Student: The target is a Gnk2-like domain-containing protein from the Heliantheae alliance. Where does our minibinder sit on it?

Tutor: Its second and third helices lie across the target's strands and neighboring loops, a surface rich in aromatic side chains. All structures and binding effects here are computed, not measured.

Student: The target sequence is: MVRYADNPNFGNIAEWGWFTPSATHAPTPANAGELEKALNDLSNQLKEKAKGVNNNRYGTGSINYGPGSKTLYAAMQCTRGMAIEECVKCLSDATNEIHKCCSKLRKTGGIVLSNKCSYWYEHFKFFP

The starting binder is: SIEELWEELKKIAKDNPAMMRLVKKMMEESKGMSERELAGMLYTLIELFYKILAEAEEEEEEQ

This is the structural model for those sequences.
């Protein structure tokens, strides 16, 4: 039934890239550097969870950062059928993209999406 | 169809205000994207939402 050539993620569409909906919240009082570092640290933690057999290329977590002990919550996910190495690469690229759209602008939340993976953060827990 | 994907996302997000807000922003800001590119991104988001919801059910039943 399913053919290898019919997988929509197999041959990347030339025009697809990252979709980064505009920031959902006002900028945080934290400086952009602290937010970027926190997102990098959290990205590394979540990539390790996505690499685990029992996490199905998915991870959630939180990290305390900066003065005032702010808590950053995030989720990362790769679509089905990706090799683990491809998933980690996509999530690393998503981390670079989330800086461009969101953390460099000190947004309290943001998401980056492609047809391969996603990275979503907020300053409130959006996952149980 | 794209319309079916949006309806699926709204159905998934109905009890999660953060998910619903994200779906609404995507609907506003995806105007002008090709349907092929948008469909791929919507499938990715649907999988993310399902993963989040599935993890919540497992945690409630964990013990």
């Amino acid at each position: 039934m399913v053919r290898y050539a019919d997988n929509p993620n197999f041959g990347n569409i030339a025009e697809w890239g990252w979709f980064t909906p505009s920031a959902t919240h006002a900028p945080t009082p934290a400086n952009a550097g602290e937010l970027e570092k926190a997102l990098n640290d959290l990205s590394n933690q979540l990539k390790e969870k996505a690499k685990g057999v029992n996490n199905n290329r998915y991870g959630t977590g939180s990290i305390n950062y900066g003065p005032g002990s702010k808590t950053l919550y995030a989720a990362m996910q790769c679509t089905r059928g990706m090799a683990i190495e491809e998933c980690v690469k996509c999530l690393s690229d998503a981390t670079n993209e989330i800086h461009k759209c969101c953390s460099k602008l000190r947004k309290t939340g943001g998401i980056v999406l492609s047809n391969k993976c996603s990275y979503w953060y907020e300053h409130f827990k959006f996952f149980p | 169809s794209i319309e079916e994907l949006w309806e699926e996302l709204k159905k998934i997000a109905k009890d999660n205000p953060a998910m619903m807000r994200l779906v609404k922003k995507m609907m506003e800001e995806s105007k002008g994207m090709s349907e092929r590119e948008l469909a791929g991104m919507l499938y990715t988001l649907i999988e993310l939402f399902y993963k989040i919801l599935a993890e919540a059910e497992e945690e409630e039943e964990e013990q």

What happens in trial 1, Lys25Ile/Tyr50Glu/Ile52Phe?

Tutor: Predicted binding is stronger, making this the incumbent, the design later swaps build on. On helix 3, Phe52 keeps isoleucine's aromatic partners and adds target Ala75 and Pro128, probably filling that hydrophobic patch better. On helix 2, position 25 trades target Thr24 for Pro21. Position 50 makes no lasting contact either way. No swap can take sole credit.

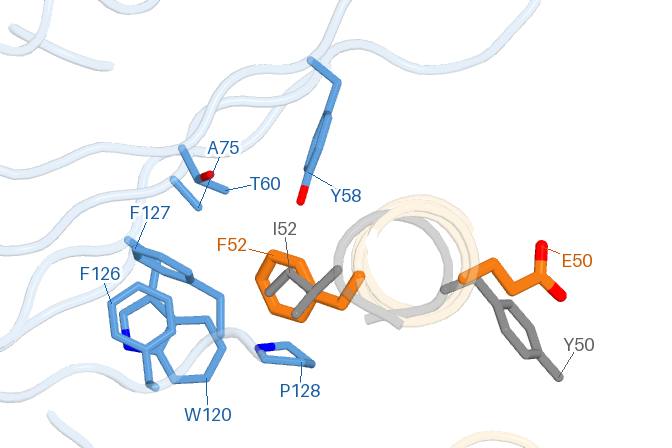
Ile52Phe/Tyr50Glu, with old side chains gray, new ones orange, and target residues including Tyr58, Trp120 and Phe126 blue. In every panel, a dashed line is a polar contact in that particular model; the text goes by what most predictions agree on, which may be fewer bonds.

Student: Trial 2 is Arg21Phe/Glu29Asp/Leu48Phe/Glu55Leu.

Tutor: The calculation strongly disfavors it. Phe48 touches more of the target's strands and Asp29 bonds to target Ser22, but hydrogen bonds from Arg21 to target Pro21 and Glu55 to target Tyr58 disappear. The binder shifts, perhaps to accommodate the ring at 48.

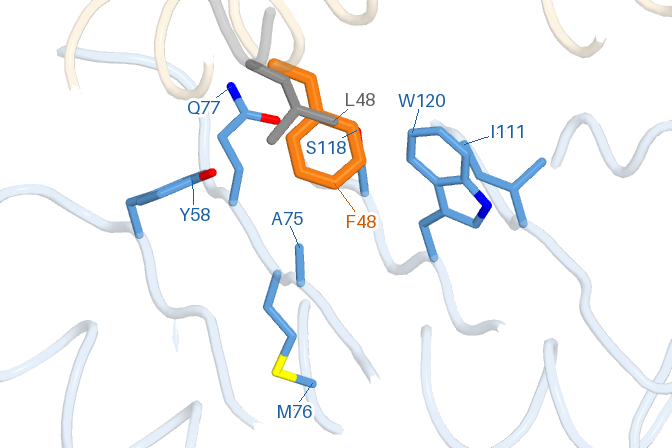
Leu48Phe with target Tyr58, Gln77 and Trp120.

Student: And trial 3, Gly40Gln/Leu48Asp/Phe52Trp?

Tutor: It is far less likely to bind, by the model, and has no reliable placement. Leu48 lay against target Tyr58 and Gln77, where aspartate might bury a charge. The larger residues at 40 and 52 could also crowd the interface.

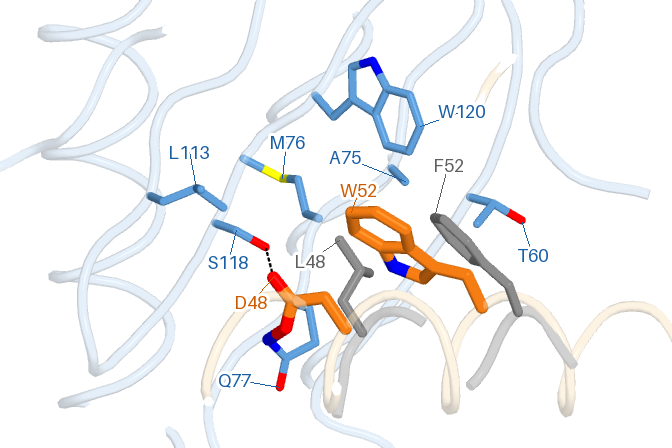
Phe52Trp/Leu48Asp with target Ala75, Gln77 and Trp120.

Student: What about Arg36Tyr/Glu37Gly/Leu45Glu in trial 4?

Tutor: Predicted binding is much weaker. Position 45 still meets target Leu113, but now sets a carboxylate against a greasy side chain, a likely penalty. Gly37 loses a glancing contact with target Glu15 and may loosen helix 3. Position 36 stays off the interface.

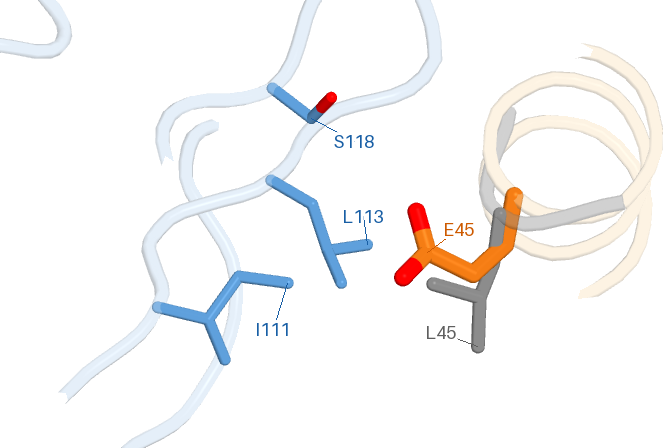
Leu45Glu with target Ile111, Leu113 and Ser118.

Student: Trial 5 brings Met19Tyr/Met41Val/Leu48His.

Tutor: That is computed to be very unfavorable, despite new hydrogen bonds from Tyr19 to target Phe126 and His48 to target Ser118. Position 48 leaves target Tyr58, while binder Asn16 and Ala18 lose target Phe126. The new bonds may not repay the cost of burying a polar histidine.

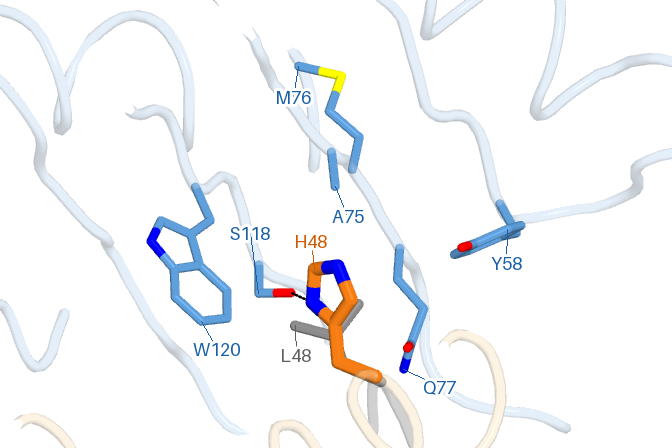
Leu48His with target Tyr58, Gln77 and Ser118.

Student: How does trial 6, Ala18Leu/Met19Val/Phe52Pro, fare?

Tutor: It is predicted to bind far worse, and its placement is uncertain. Proline removes the ring that sat among the target's aromatics and, lacking a backbone NH, probably disrupts helix 3. The swaps near target Phe124 and Trp120, at 18 and 19, may contribute.

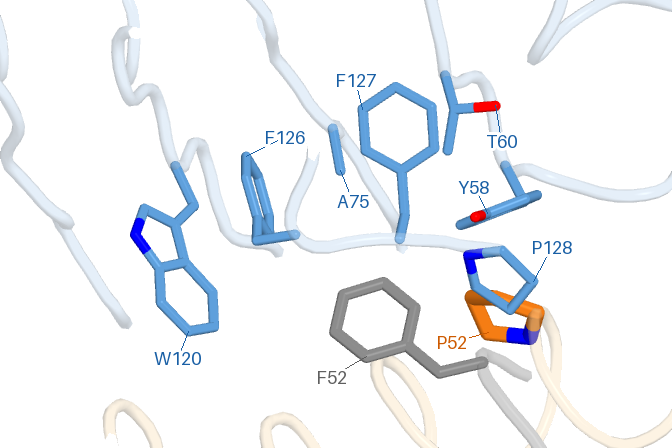
Phe52Pro with target Trp120, Phe126 and Phe127.

Student: Trial 7 is Glu37Ile/Met41Leu/Leu48Trp.

Tutor: The calculation heavily disfavors it. Trp48 reaches more target residues than leucine did, yet binder Thr44 loses its hydrogen bonds to target Gln77, Ser114 and Asn115. The bulky indole may wedge that stretch away. Positions 37 and 41 also lose target Glu15 and Gly17, respectively.

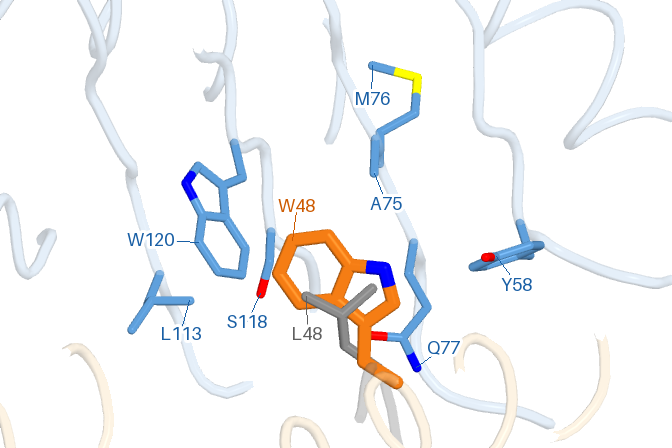
Leu48Trp with target Gln77, Leu113 and Trp120.

Student: And trial 8, Arg21Phe/Leu22Phe/Arg36Phe/Ala56Gly?

Tutor: Predicted binding is far weaker, with no dependable arrangement to read new contacts from. Leu22 nestled against target Ile111 and Trp120, where a rigid ring might not fit. Phe21 cannot reproduce arginine's side-chain hydrogen bonding, and Gly56 removes a methyl beside target Pro128.

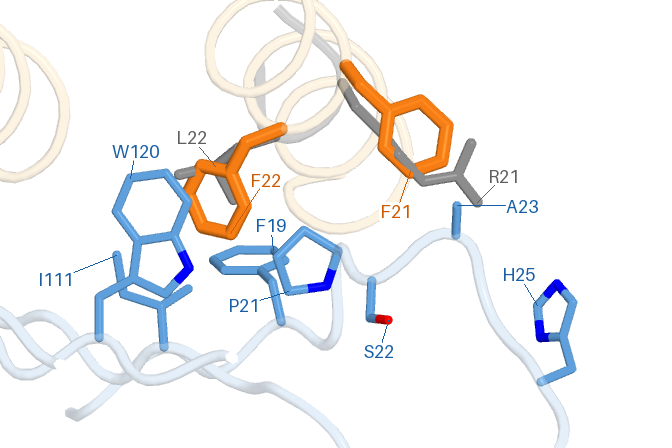
Leu22Phe/Arg21Phe laid onto the incumbent's pose, with target Pro21, Ile111 and Trp120.

Student: What does Ala18Gly/Arg36Lys/Lys51Pro do in trial 9?

Tutor: It makes binding much less likely, by the model. Pro51 keeps target Tyr58 but loses lysine's contact with target Gln77 and its bond to target Asn56. Gly18 only grazes the target's aromatics. Both proline and glycine could destabilize their helices.

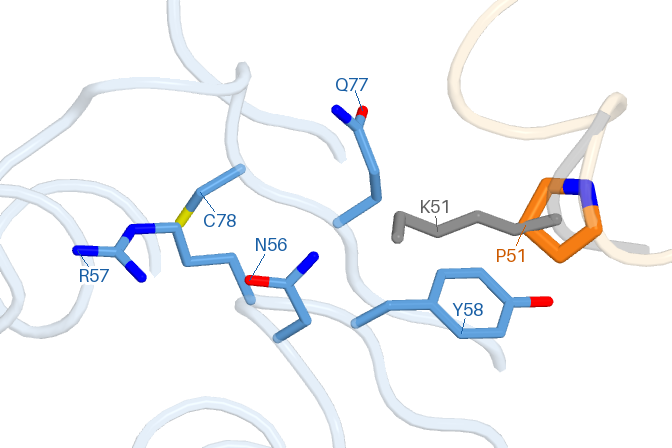
Lys51Pro with target Asn56, Tyr58 and Gln77.

Student: Trial 10 combines Glu37Lys/Lys51Pro/Phe52Ile.

Tutor: It is predicted to bind worse. Of phenylalanine's partners, Ile52 retains only target Phe127, and Pro51 again loses target Asn56. Lys37 gains a hydrogen bond to the backbone of target Ala14, though the contacts do not settle why this drop is smaller than the previous one.

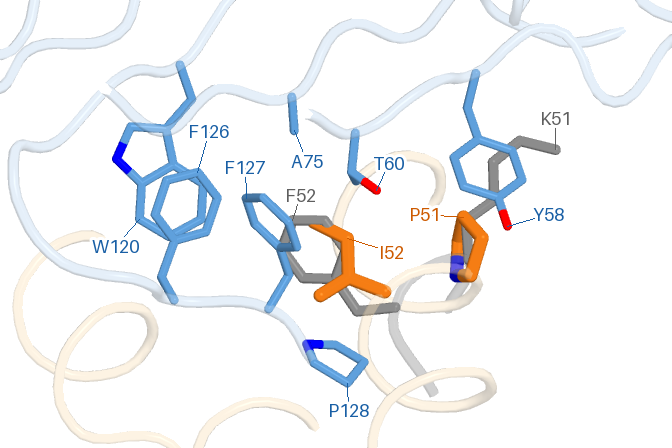
Phe52Ile/Lys51Pro with target Tyr58, Trp120 and Phe127.

Student: What about trial 11, Leu45His/Glu47Lys/Glu55Arg?

Tutor: It is computed to be highly unfavorable, with no trustworthy pose. Glu47 lay against target Arg80, which could repel lysine. The other swaps replace the glutamate bonded to target Tyr58 and put a polar ring where leucine met target Leu113.

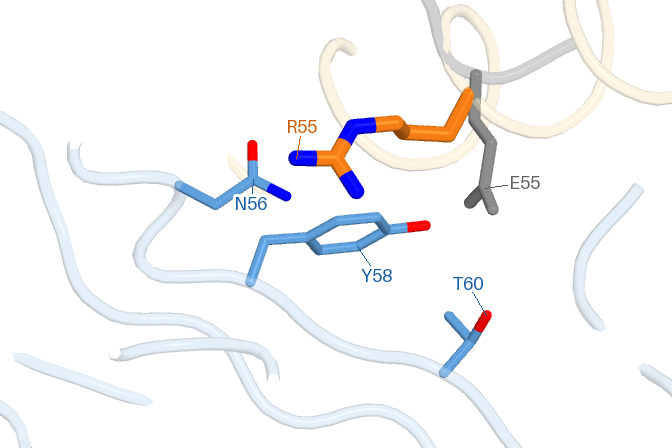
Glu55Arg laid onto the incumbent's pose, with target Asn56, Tyr58 and Thr60.

Student: Trial 12 is Ala18Met/Glu47Trp/Glu55Leu.

Tutor: Predicted binding is much weaker, and the binder's position is unresolved. The glutamates that bonded to target Arg80 and Tyr58 become hydrophobic, plausibly removing polar anchors. Methionine also needs more room than alanine beside target Phe124.

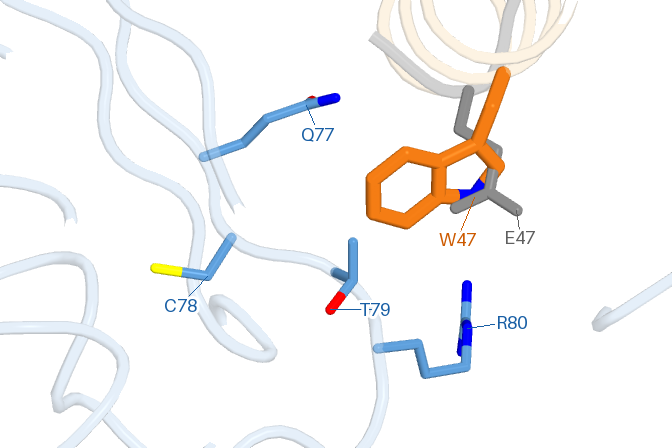
Glu47Trp with target Gln77, Thr79 and Arg80.

Student: And Ala18Leu/Arg36Glu/Phe52Tyr/Glu55Leu, trial 13?

Tutor: The calculation disfavors it by a wide margin. Tyr52 bonds to the backbone of target Phe126 but leaves target Tyr58, Ala75 and Trp120, suggesting that its hydroxyl suits the hydrophobic patch poorly. Leu55 touches target Tyr58 without glutamate's hydrogen bond, while Leu18 adds target Trp120.

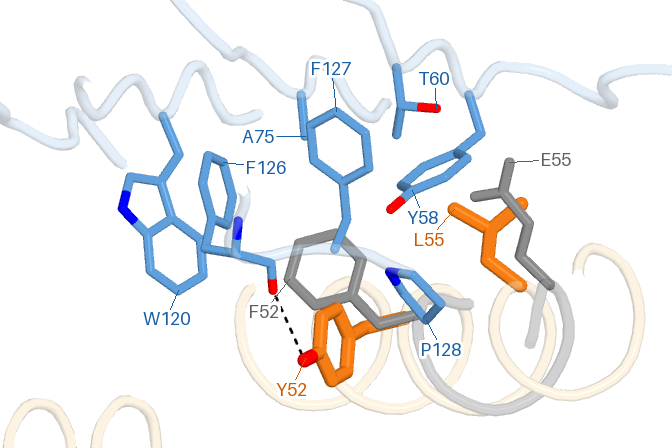
Phe52Tyr/Glu55Leu with target Tyr58, Trp120 and Phe126.

Student: Trial 14 brings Met19Gln/Glu29Gln/Lys51Ile.

Tutor: This is predicted to bind better and replaces the trial 1 design as incumbent. Gln29 stays on target Phe19 and bonds to the backbone of target Thr20, perhaps because an amide can donate a hydrogen bond. Ile51 keeps target Tyr58 without the bond to target Asn56, so that bond appears dispensable. Gln19, like methionine, only brushes the target. Elsewhere, binder Arg21 gains a salt bridge with target Glu122.

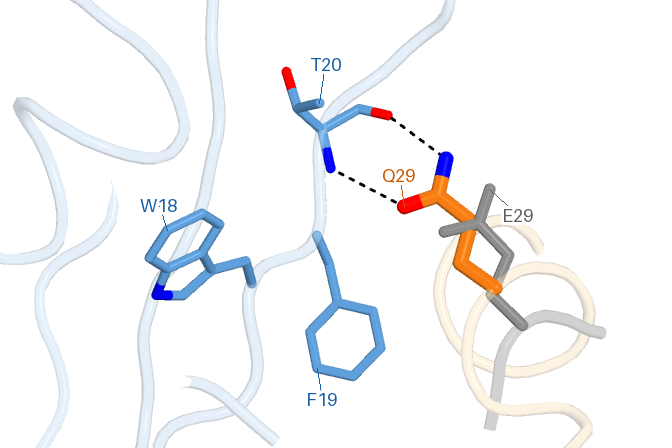
Glu29Gln with target Trp18, Phe19 and Thr20.

Student: How about trial 15, Ile12Leu/Leu22Met/Met41Leu/Glu61Ala?

Tutor: The calculation favors it, so it becomes the incumbent. Flexible Met22 keeps target Ile111 and Trp120 and adds Gly110, possibly fitting more closely. Leu41 gives up target Trp16 and Gly17 but holds Phe19, Leu113 and Ser114. Positions 12 and 61 remain out of contact. Binder Glu50 now pairs with target Arg80, and Gln19 bonds to target Phe126. Met41Leu also appeared in trial 7, hinting that its companions caused that loss.

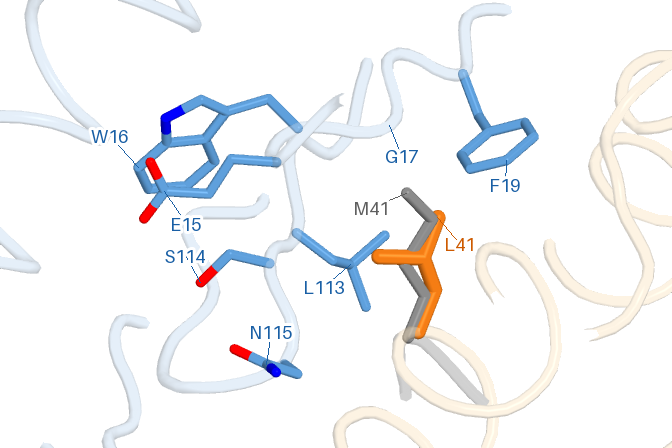
Met41Leu with target Phe19, Leu113 and Ser114.

Student: Trial 16 is Met26Ile/Leu45Tyr/Glu47Gln.

Tutor: Predicted binding is far weaker, and the incumbent stays. Neutral Gln47 bonds to target Gln77 but forfeits the salt bridge and backbone bond to target Arg80. Tyr45 moves from target Leu113 to Ile111 and Trp120, perhaps disturbing helix 2, which loses some packing. Position 26 still meets target Phe19.

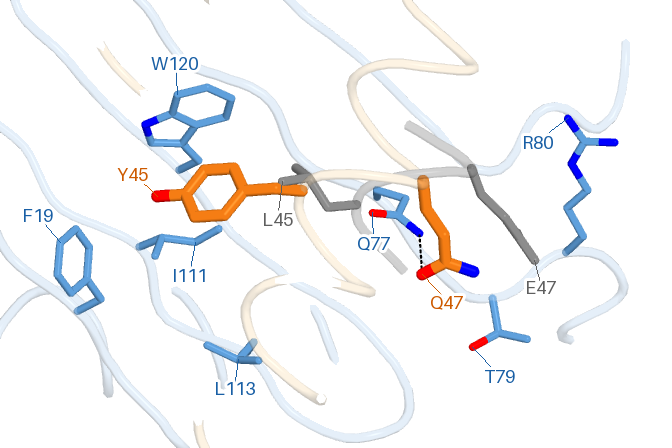
Glu47Gln/Leu45Tyr with target Gln77, Arg80, Leu113 and Trp120.

Student: Which design is best overall?

Tutor: The trial 15 design, which carries the swaps from trials 1, 14 and 15. It is predicted to bind far better than the start, with a confidently modelled interface.

Its sequence is: SIEELWEELKKLAKDNPAQMRMVKIMMEQSKGMSERELAGLLYTLIELFEIFLAEAEEEEAEQ

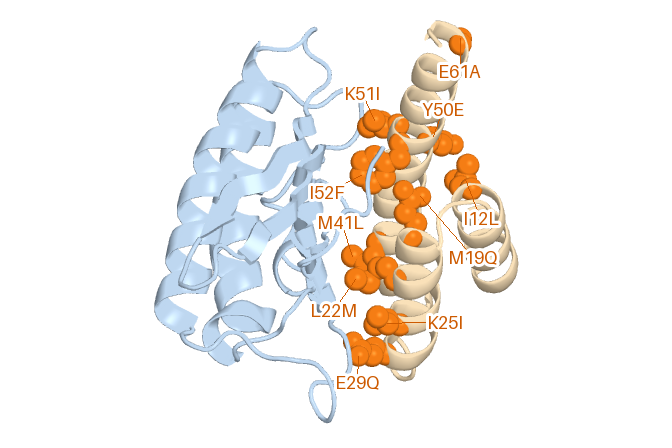
The final complex, with the target pale blue, the binder pale orange, and side chains that differ from the start as orange spheres.

Student: What does this target want from a binder?

Tutor: The predictions favor well-fitted hydrophobic packing with polar anchors, although grouped swaps leave individual contributions uncertain. On helix 3, that means phenylalanine at 52 among target Trp120, Phe126 and Phe127, leucines at 41 and 45 against target Leu113, and leucine at 48 beside target Gln77. Helix 2 contributes small Ala18 by target Phe124, Met22 on target Ile111, Ile25 on target Pro21 and Gln29 on target Phe19.

The favored polar anchors are Thr44 bonded to the target loop at Ser114, Glu47 and Glu50 at target Arg80, Glu55 at target Tyr58, and Arg21 at target Glu122. The predictions argue against charged or aromatic residues at 45 and 48, proline in helix 3, and giving up the acids at 47 and 55. A side chain that touches more of the target does not necessarily fit it better.